The target was a RimJ/RimL family protein N-acetyltransferase from Bacteroidota.

Target sequence: MKILTESDRIYLREILPTDKHAMFELDSDPEVHTFLGNHPVKTIEEAVHQIEFIRDQYVKNGVGRLAIIEKSTNEFVGWAGLKLMTTPVNNRFGHYDLGYRLIKRYWGKGFATEAAYASLSYGFSTLGITEIYAIADCRNEASKKVLEKSGLKCVEQFDYEGVPHHWFEITKDVFQELKRNKS

Starting nanobody, numbered sequentially along the chain: QVQLVESGGGLVQAGGSLRLACIASGRTSSLQTVAWFRQAPGKEREFVAAILFIADFPYYGESVKGRFTISRDNAKNTVYLQMNRLKPEDTAVYFCAASAKGFGGSVGPSGYDFWGQGTQVTVSS

Here is the predicted structure of the unmutated complex.
């Protein structure tokens, strides 16, 4: 097992085939999908296919969403990390998108912000990425707060599949300045 | 401070092929993306294809996917658009565009800082 990035309470690693039950718990919960088109998975086979899809991205793109693991319990919290966007979003393509999704019992504990920050550090410092983006449904105040706490700036709104979304961005230079100010 | 020059346009029969070249000069080291757009008479500029200089990642507009191939020769500061199985609908002035901004490309013209003068492609039926 290889730890790719970490924070005080969590570490991030590649999602593994053995995560299938945890991925199913995560993606079968309708509340997790409130702002994601409300299409939760219904079978463990769908979770397995999602894991296979994500792991193919590690091979093909050198980057993908990672498993969030709580250090104290070794439990699967959810996933977070970067994805190479190969189809246009807000007229952009070939950019890296920051995302995260947590099992509901881990909500409201700051894990999403820790995972987002750790993912940014990994992208900027280890992968040499210079700009990172994110989107969130305009109604999703929790996601907006996580992104803002992580240092991303909302710069516009756009229509994504018929739903108003915020477009967020952060540069490596801005992230490094924020990192220095927290030290 | 970046100049782009297109070449390779011309007249071709439907079903034929052409290869466009976009040669960049000037302060090219900051460029991250080159794209091709086209404009038919009375229409807005339409995204055709782009290549991101990181990993030479290509992206294609739906109307040309599978028929056009974009590629880069970094040693020559040149980006090529190979256009196969041309149709009369492909008739347009083709523009090369480049960006030094950000990581990634754009399907919109406003995403590009530098533009060539264009080259005419005419596909006869």
């Amino acid at each position: 097992m290889k730890i790719l990035t970490e924070s005080d309470r969590i570490y991030l690693r590649e999602i593994l085939p053995t995560d299938k039950h945890a991925m199913f718990e995560l993606d079968s919960d309708p509340e997790v999908h409130t702002f994601l088109g409300n299409h939760p998975v219904k079978t463990i086979e769908e979770a397995v296919h999602q894991i296979e899809f994500i792991r193919d991205q590690y091979v093909k793109n050198g980057v993908g969403r990672l498993a969030i693991i709580e250090k104290s319990t070794n439990e699967f919290v959810g996933w977070a990390g970067l994805k190479l966007m190969t189809t246009p979003v807000n007229n952009r393509f070939g950019h890296y998108d920051l995302g995260y999704r947590l099992i509901k019992r881990y909500w409201g504990k700051g894990f999403a912000t820790e995972a987002a920050y750790a993912s940014l550090s990994y992208g900027f410092s280890t992968l040499g990425i210079t700009e990172i983006y994110a989107i969130a449904d305009c109604r999703n105040e929790a996601s907006k707060k996580v992104l803002e706490k992580s240092g991303l700036k909302c710069v516009e709104q756009f229509d994504y599949e018929g739903v108003p979304h915020h477009w967020f961005e952060i540069t490596k230079d801005v992230f490094q300045e924020l990192k220095r100010n927290k030290s | 401070q970046v100049q782009l020059v297109e070449s390779g346009g011309g007249l071709v029969q439907a079903g034929g092929s052409l290869r466009l070249a976009c040669i960049a000069s000037g302060r090219t080291s900051s460029l991250q993306t080159v794209a091709w757009f086209r404009q038919a008479p009375g229409k807005e500029r339409e995204f055709v294809a782009a290549i991101l200089f990181i990993a030479d990642f290509p992206y294609y507009g739906e109307s040309v996917k599978g028929r056009f191939t974009i590629s880069r020769d970094n040693a020559k500061n040149t980006v090529y658009l190979q256009m196969n199985r041309l149709k009369p609908e492909d008739t347009a002035v083709y523009f090369c565009a480049a960006s030094a901004k950000g990581f990634g490309g754009s399907v919109g013209p406003s995403g590009y800082d530098f533009w060539g003068q264009g080259t005419q492609v005419t596909v006869s039926s």

All structures and shifts in binding described here were computed, and none was checked by measurement.

## Trial 1: G102D and G104E

Both changes placed acids in the binder's CDR3, where Gly102 had hydrogen-bonded through its backbone to target Glu131 and Gly104 had skimmed the target strand from Arg92 to His95. Modelled with the target, the variant was seemingly a much weaker binder. It had no reliable placement. Repulsion from Glu131 or lost glycine flexibility may have contributed.

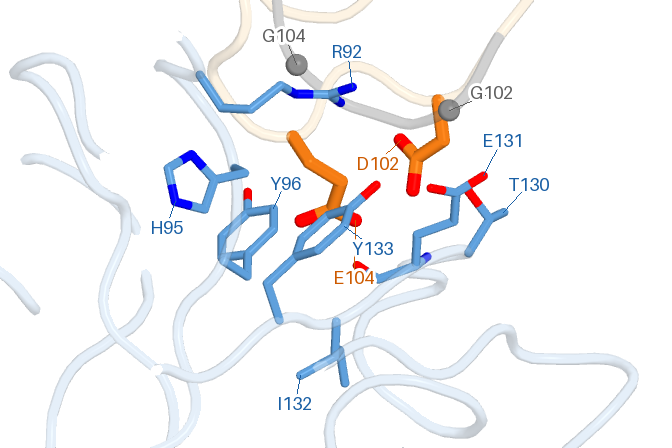
G102D and G104E laid onto the earlier pose near target Arg92, His95 and Glu131, with old side chains gray, new ones orange and target residues blue. Each close-up shows one of several predicted models, with close polar atoms joined by dashes; the text goes by what most predictions agree on, which may be fewer bonds.

## Trial 2: Y59L

Binder Tyr59, in CDR2, had rested against target Pro88 and Phe93. In the prediction, Y59L appeared to compromise binding. No dependable complex emerged, perhaps because leucine was too short to cover both rings.

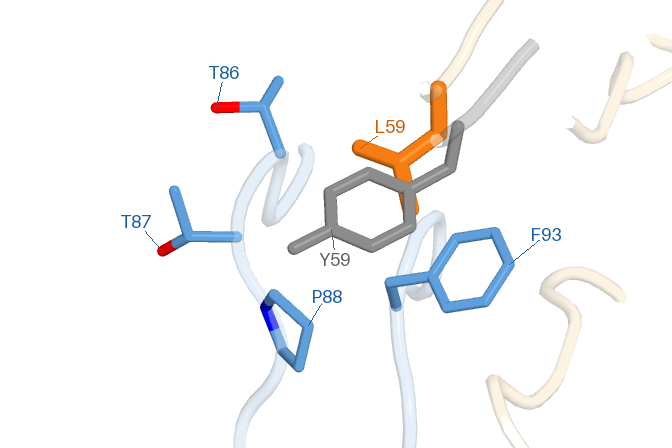
Y59L beside target Pro88 and Phe93.

## Trial 3: Y59K and G104Y

Binder Tyr59, with its Pro88 and Phe93 contacts, became lysine, and the lightly touching Gly104 became tyrosine. Predicted engagement with the target likely remained steady. Lys59 kept both contacts, plausibly through its long carbon chain, and hydrogen-bonded to the target's Thr86 backbone. Tyr104 hydrogen-bonded to target Arg92 and lay against it, His95 and Tyr133. The extra contacts brought no net gain, and neither change was kept.

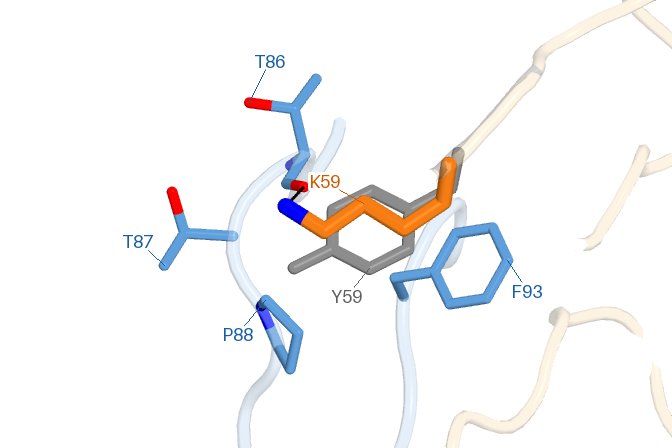
Y59K beside target Thr86, Pro88 and Phe93.

## Trial 4: Y59F and G105S

Y59F removed the hydroxyl from the binder ring facing Pro88 and Phe93. G105S altered a CDR3 glycine that had formed a backbone-to-backbone hydrogen bond with target Phe93. The resulting binder was predicted to be far looser than the current lead. Its position was uncertain, and the two effects could not be separated.

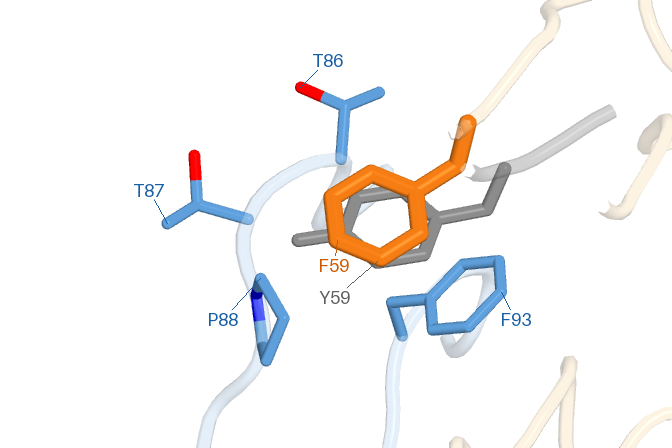
Y59F beside target Pro88 and Phe93.

## Trial 5: G105N

Binder Gly105, the backbone partner of target Phe93, was now changed alone. With G105N in place, the modelled target was engaged far worse than by the current lead. The binder found no convincing pose. Close backbone pairing probably left little room for a side chain or required angles that favor glycine, which could also explain trial 4.

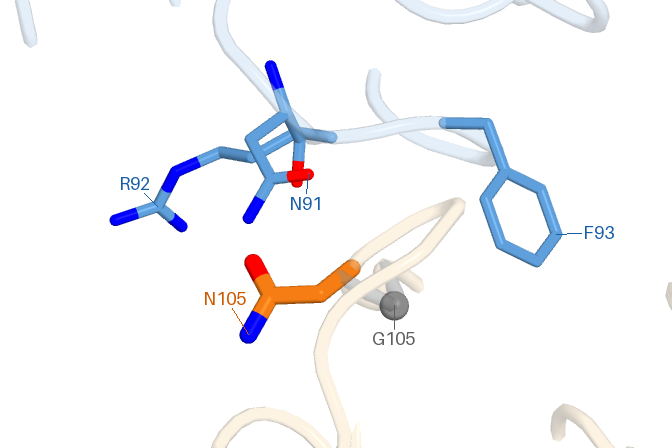
G105N beside target Asn91, Arg92 and Phe93.

## Trial 6: G108L

Binder Gly108, further along CDR3, had only grazed Asn91 in a target loop. The modelled G108L variant was seemingly a stronger binder and became the current lead. Leu108 lay against Asn91, probably covering surface that glycine had left open. Even a polar target residue can offer a face for packing.

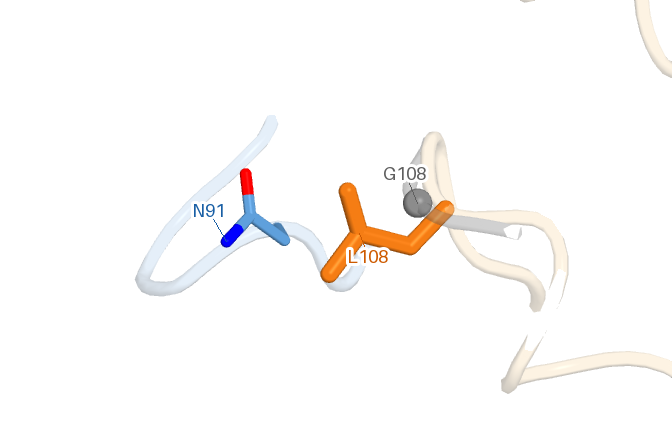
G108L beside target Asn91.

## Trial 7: G105D

Aspartate replaced binder Gly105, which had paired with the target's Phe93 backbone. Computationally, G105D appeared to compromise binding severely. Again no trustworthy complex formed. Since neutral and charged replacements fared alike, the likely problem was having any side chain here.

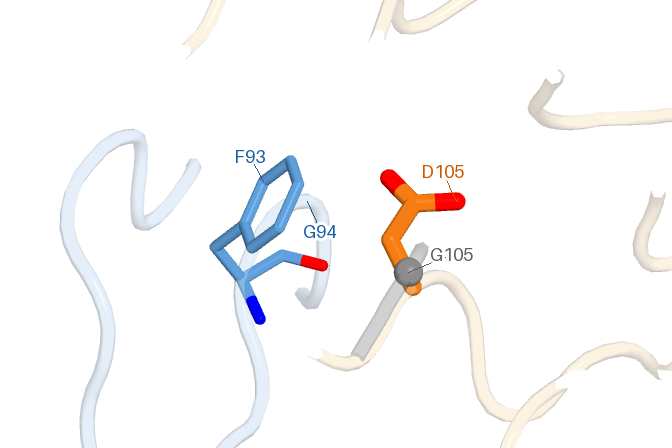
G105D beside target Phe93 and Gly94.

## Trial 8: F103A and G104S

In the current lead, binder Phe103 had contacted target Gly94 and Tyr96 and made a backbone hydrogen bond to Arg92, while Gly104 merely brushed that strand. The variant's predicted engagement likely intensified, and both changes were carried forward. Ala103 had no lasting contact, but Ser104 hydrogen-bonded to Arg92 and nestled against it, Gly94 and His95. The aromatic ring was apparently dispensable in this pairing, though neither change could be credited alone.

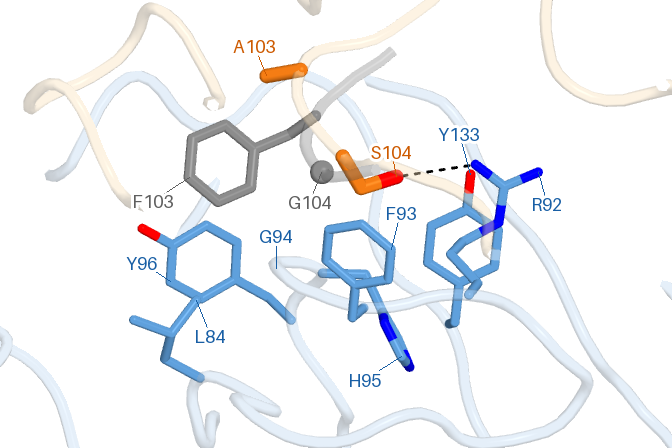
F103A and G104S beside target Arg92, Gly94, His95 and Tyr96.

## Trial 9: D56N and L108N

Binder Asp56, in CDR2, had made no persistent contact, whereas Leu108 had leaned on target Asn91. This pair gave a binder predicted to be looser than the current lead. Asn56 stayed off the target, and Asn108 still met Asn91. An amide may have packed less well than leucine, although the lost charge at 56 could also have mattered.

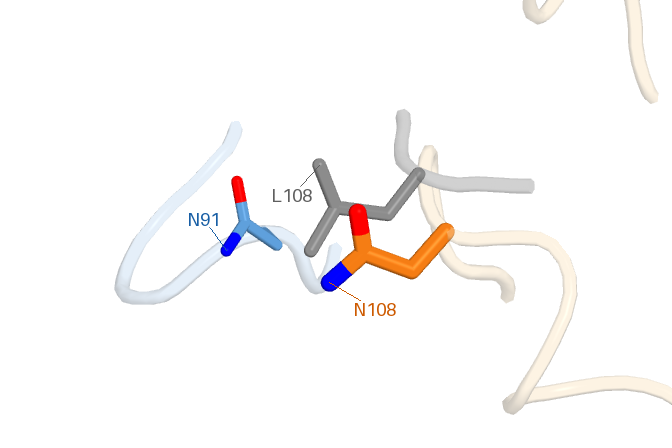
L108N beside target Asn91.

## Trial 10: S106N

Binder Ser106, in CDR3, had hydrogen-bonded to the backbone of target Asn91. With S106N in place, the target was predicted to be engaged about as well as by the current lead. Asn106 only skimmed target Asn91 to Phe93, and binder Ser104 lost its contact with Gly94. The serine's bond therefore seemed inessential, but the change was not adopted.

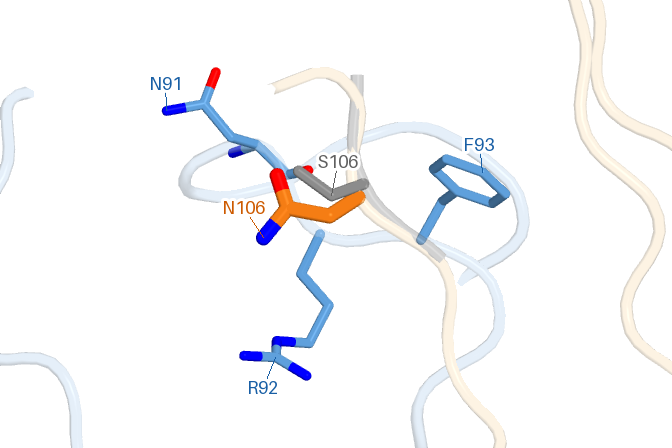
S106N beside target Asn91, Arg92 and Phe93.

## Trial 11: G102S

By this point binder Gly102 was making only slight contact with target Glu131. In the modelled complex, the G102S variant was seemingly a stronger binder, and it became the current lead. Ser102 hydrogen-bonded to both Arg92 and Glu131 of the target, while binder Ala103 and Ser104 gained bonds to Glu131. A hydroxyl can donate and accept hydrogen bonds, which probably suited these oppositely charged partners and helped settle the loop.

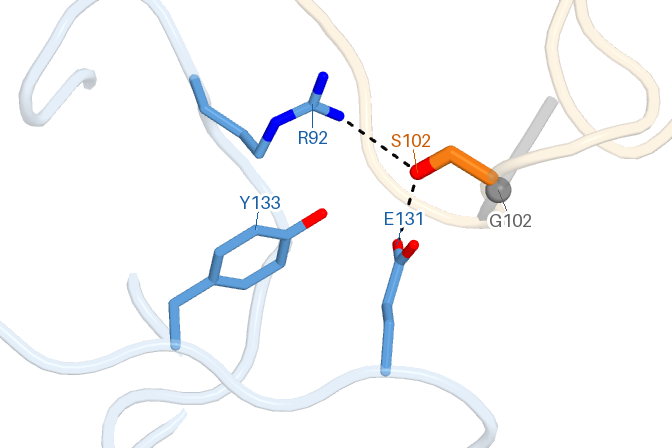
G102S beside target Arg92 and Glu131.

## Trial 12: A55I and P58K

Neither Ala55 nor Pro58, both in the binder's CDR2, had consistently touched the target. According to the prediction, the pair appeared to boost binding, and both were carried forward. Ile55 reached target Leu84, while Lys58 made no stable contact. The new hydrophobic pairing was a plausible cause, but replacing proline could also have reshaped the loop.

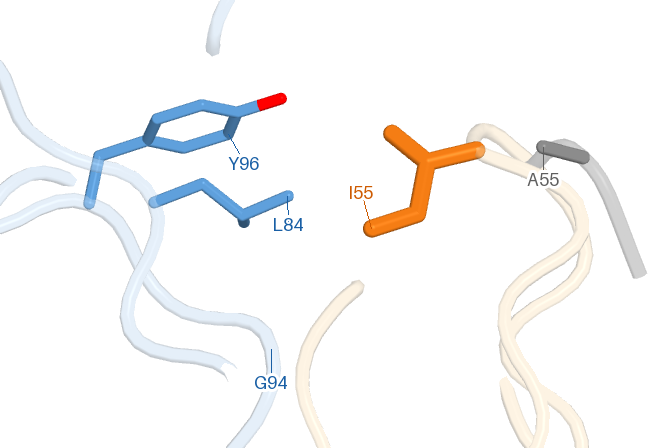
A55I beside target Leu84, Gly94 and Tyr96.

## Trial 13: L52V and L108T

Binder Leu52, in CDR2, had sat against target Phe93 and Gly94, and Leu108 against Asn91. The variant's computed engagement likely faded. Val52 scarcely reached Phe93, although binder Phe57 now contacted that ring, and Thr108 still met Asn91. Shortening either leucine may have loosened the packing.

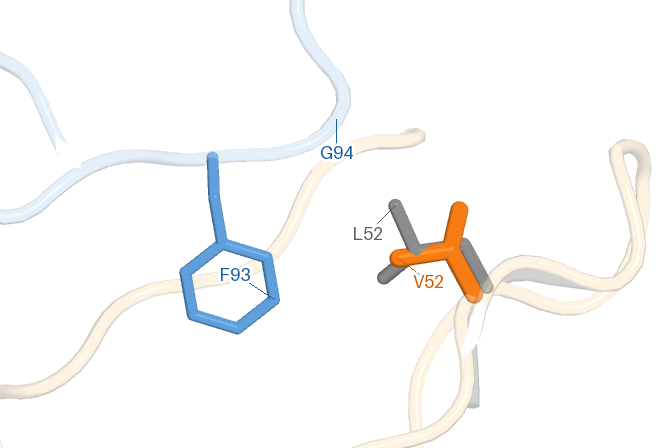
L52V beside target Phe93 and Gly94.

## Trial 14: L52I and Y112G

These changes replaced binder Leu52, which had covered target Phe93 and Gly94, and CDR3 Tyr112, which had lightly touched Phe93. The resulting binder was expected to be far looser than the current lead. It could not be placed reliably. Isoleucine, like valine, branches near the backbone and may have fitted poorly, or losing tyrosine may have left CDR3 unsupported.

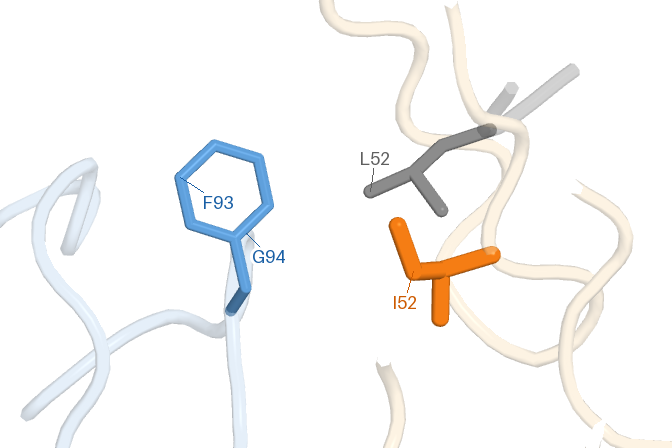
L52I beside target Phe93 and Gly94.

## Trial 15: S102M and S106A

Two binder hydroxyls were removed: Ser102 had bonded to target Arg92 and Glu131, and Ser106 to the Asn91 backbone. With these changes in place, the modelled target was engaged worse than by the current lead. Both new residues made only glancing contact. Because position 106 had lost its bond harmlessly in trial 10, S102M was the likelier cause.

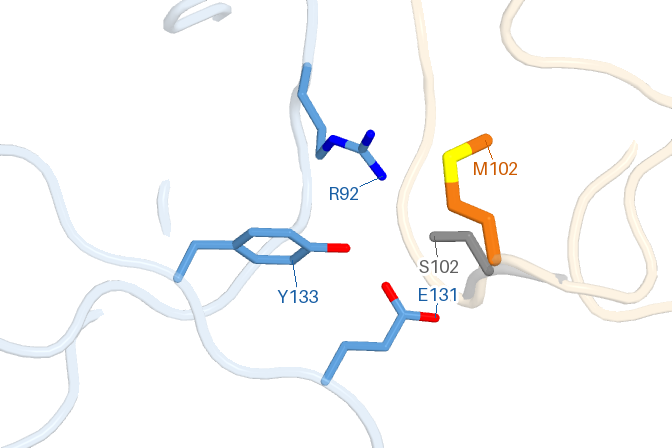
S102M beside target Arg92 and Glu131.

## The resulting design

The best design came from trial 12 and carried A55I, P58K, G102S, F103A, G104S and G108L. It was predicted to bind far better than the starting nanobody, with a confidently modelled interface.

Final sequence: QVQLVESGGGLVQAGGSLRLACIASGRTSSLQTVAWFRQAPGKEREFVAAILFIIDFKYYGESVKGRFTISRDNAKNTVYLQMNRLKPEDTAVYFCAASAKSASGSVLPSGYDFWGQGTQVTVSS

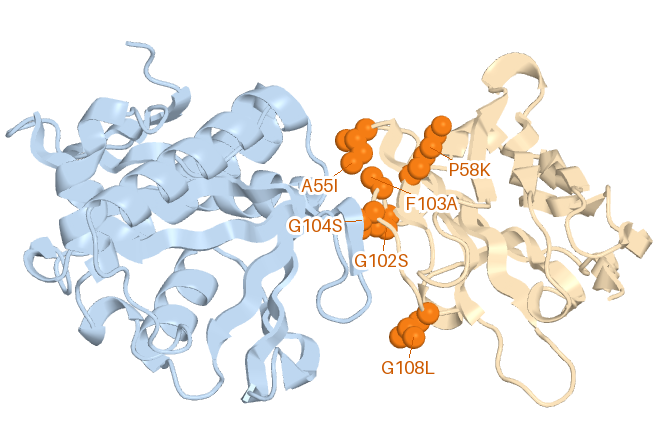
The final complex, with the target pale blue, the binder pale orange and side chains differing from the start as orange spheres.

## What this target wanted

The predictions favored a CDR3 paired with the target backbone, through binder Gly105 at Phe93 and Val107 at Asn91. The Phe93 ring was covered by binder Phe47 from the framework, together with Ala50, Leu52, Tyr59 and Val107, while Phe57 met target Thr86.

Small hydroxyl side chains were favored near target Arg92 and Glu131, most clearly at binder position 102 and, alongside Ala103, at 104. Leucine suited 108, against Asn91, and isoleucine at 55, against Leu84, was part of a favorable pair. Position 106 tolerated asparagine.

The predictions argued most strongly against replacing Gly105, and also against leucine at 59. Evidence from paired changes only also discouraged acids at 102 and 104, methionine at 102, valine or isoleucine at 52, polar residues at 108 and glycine at 112.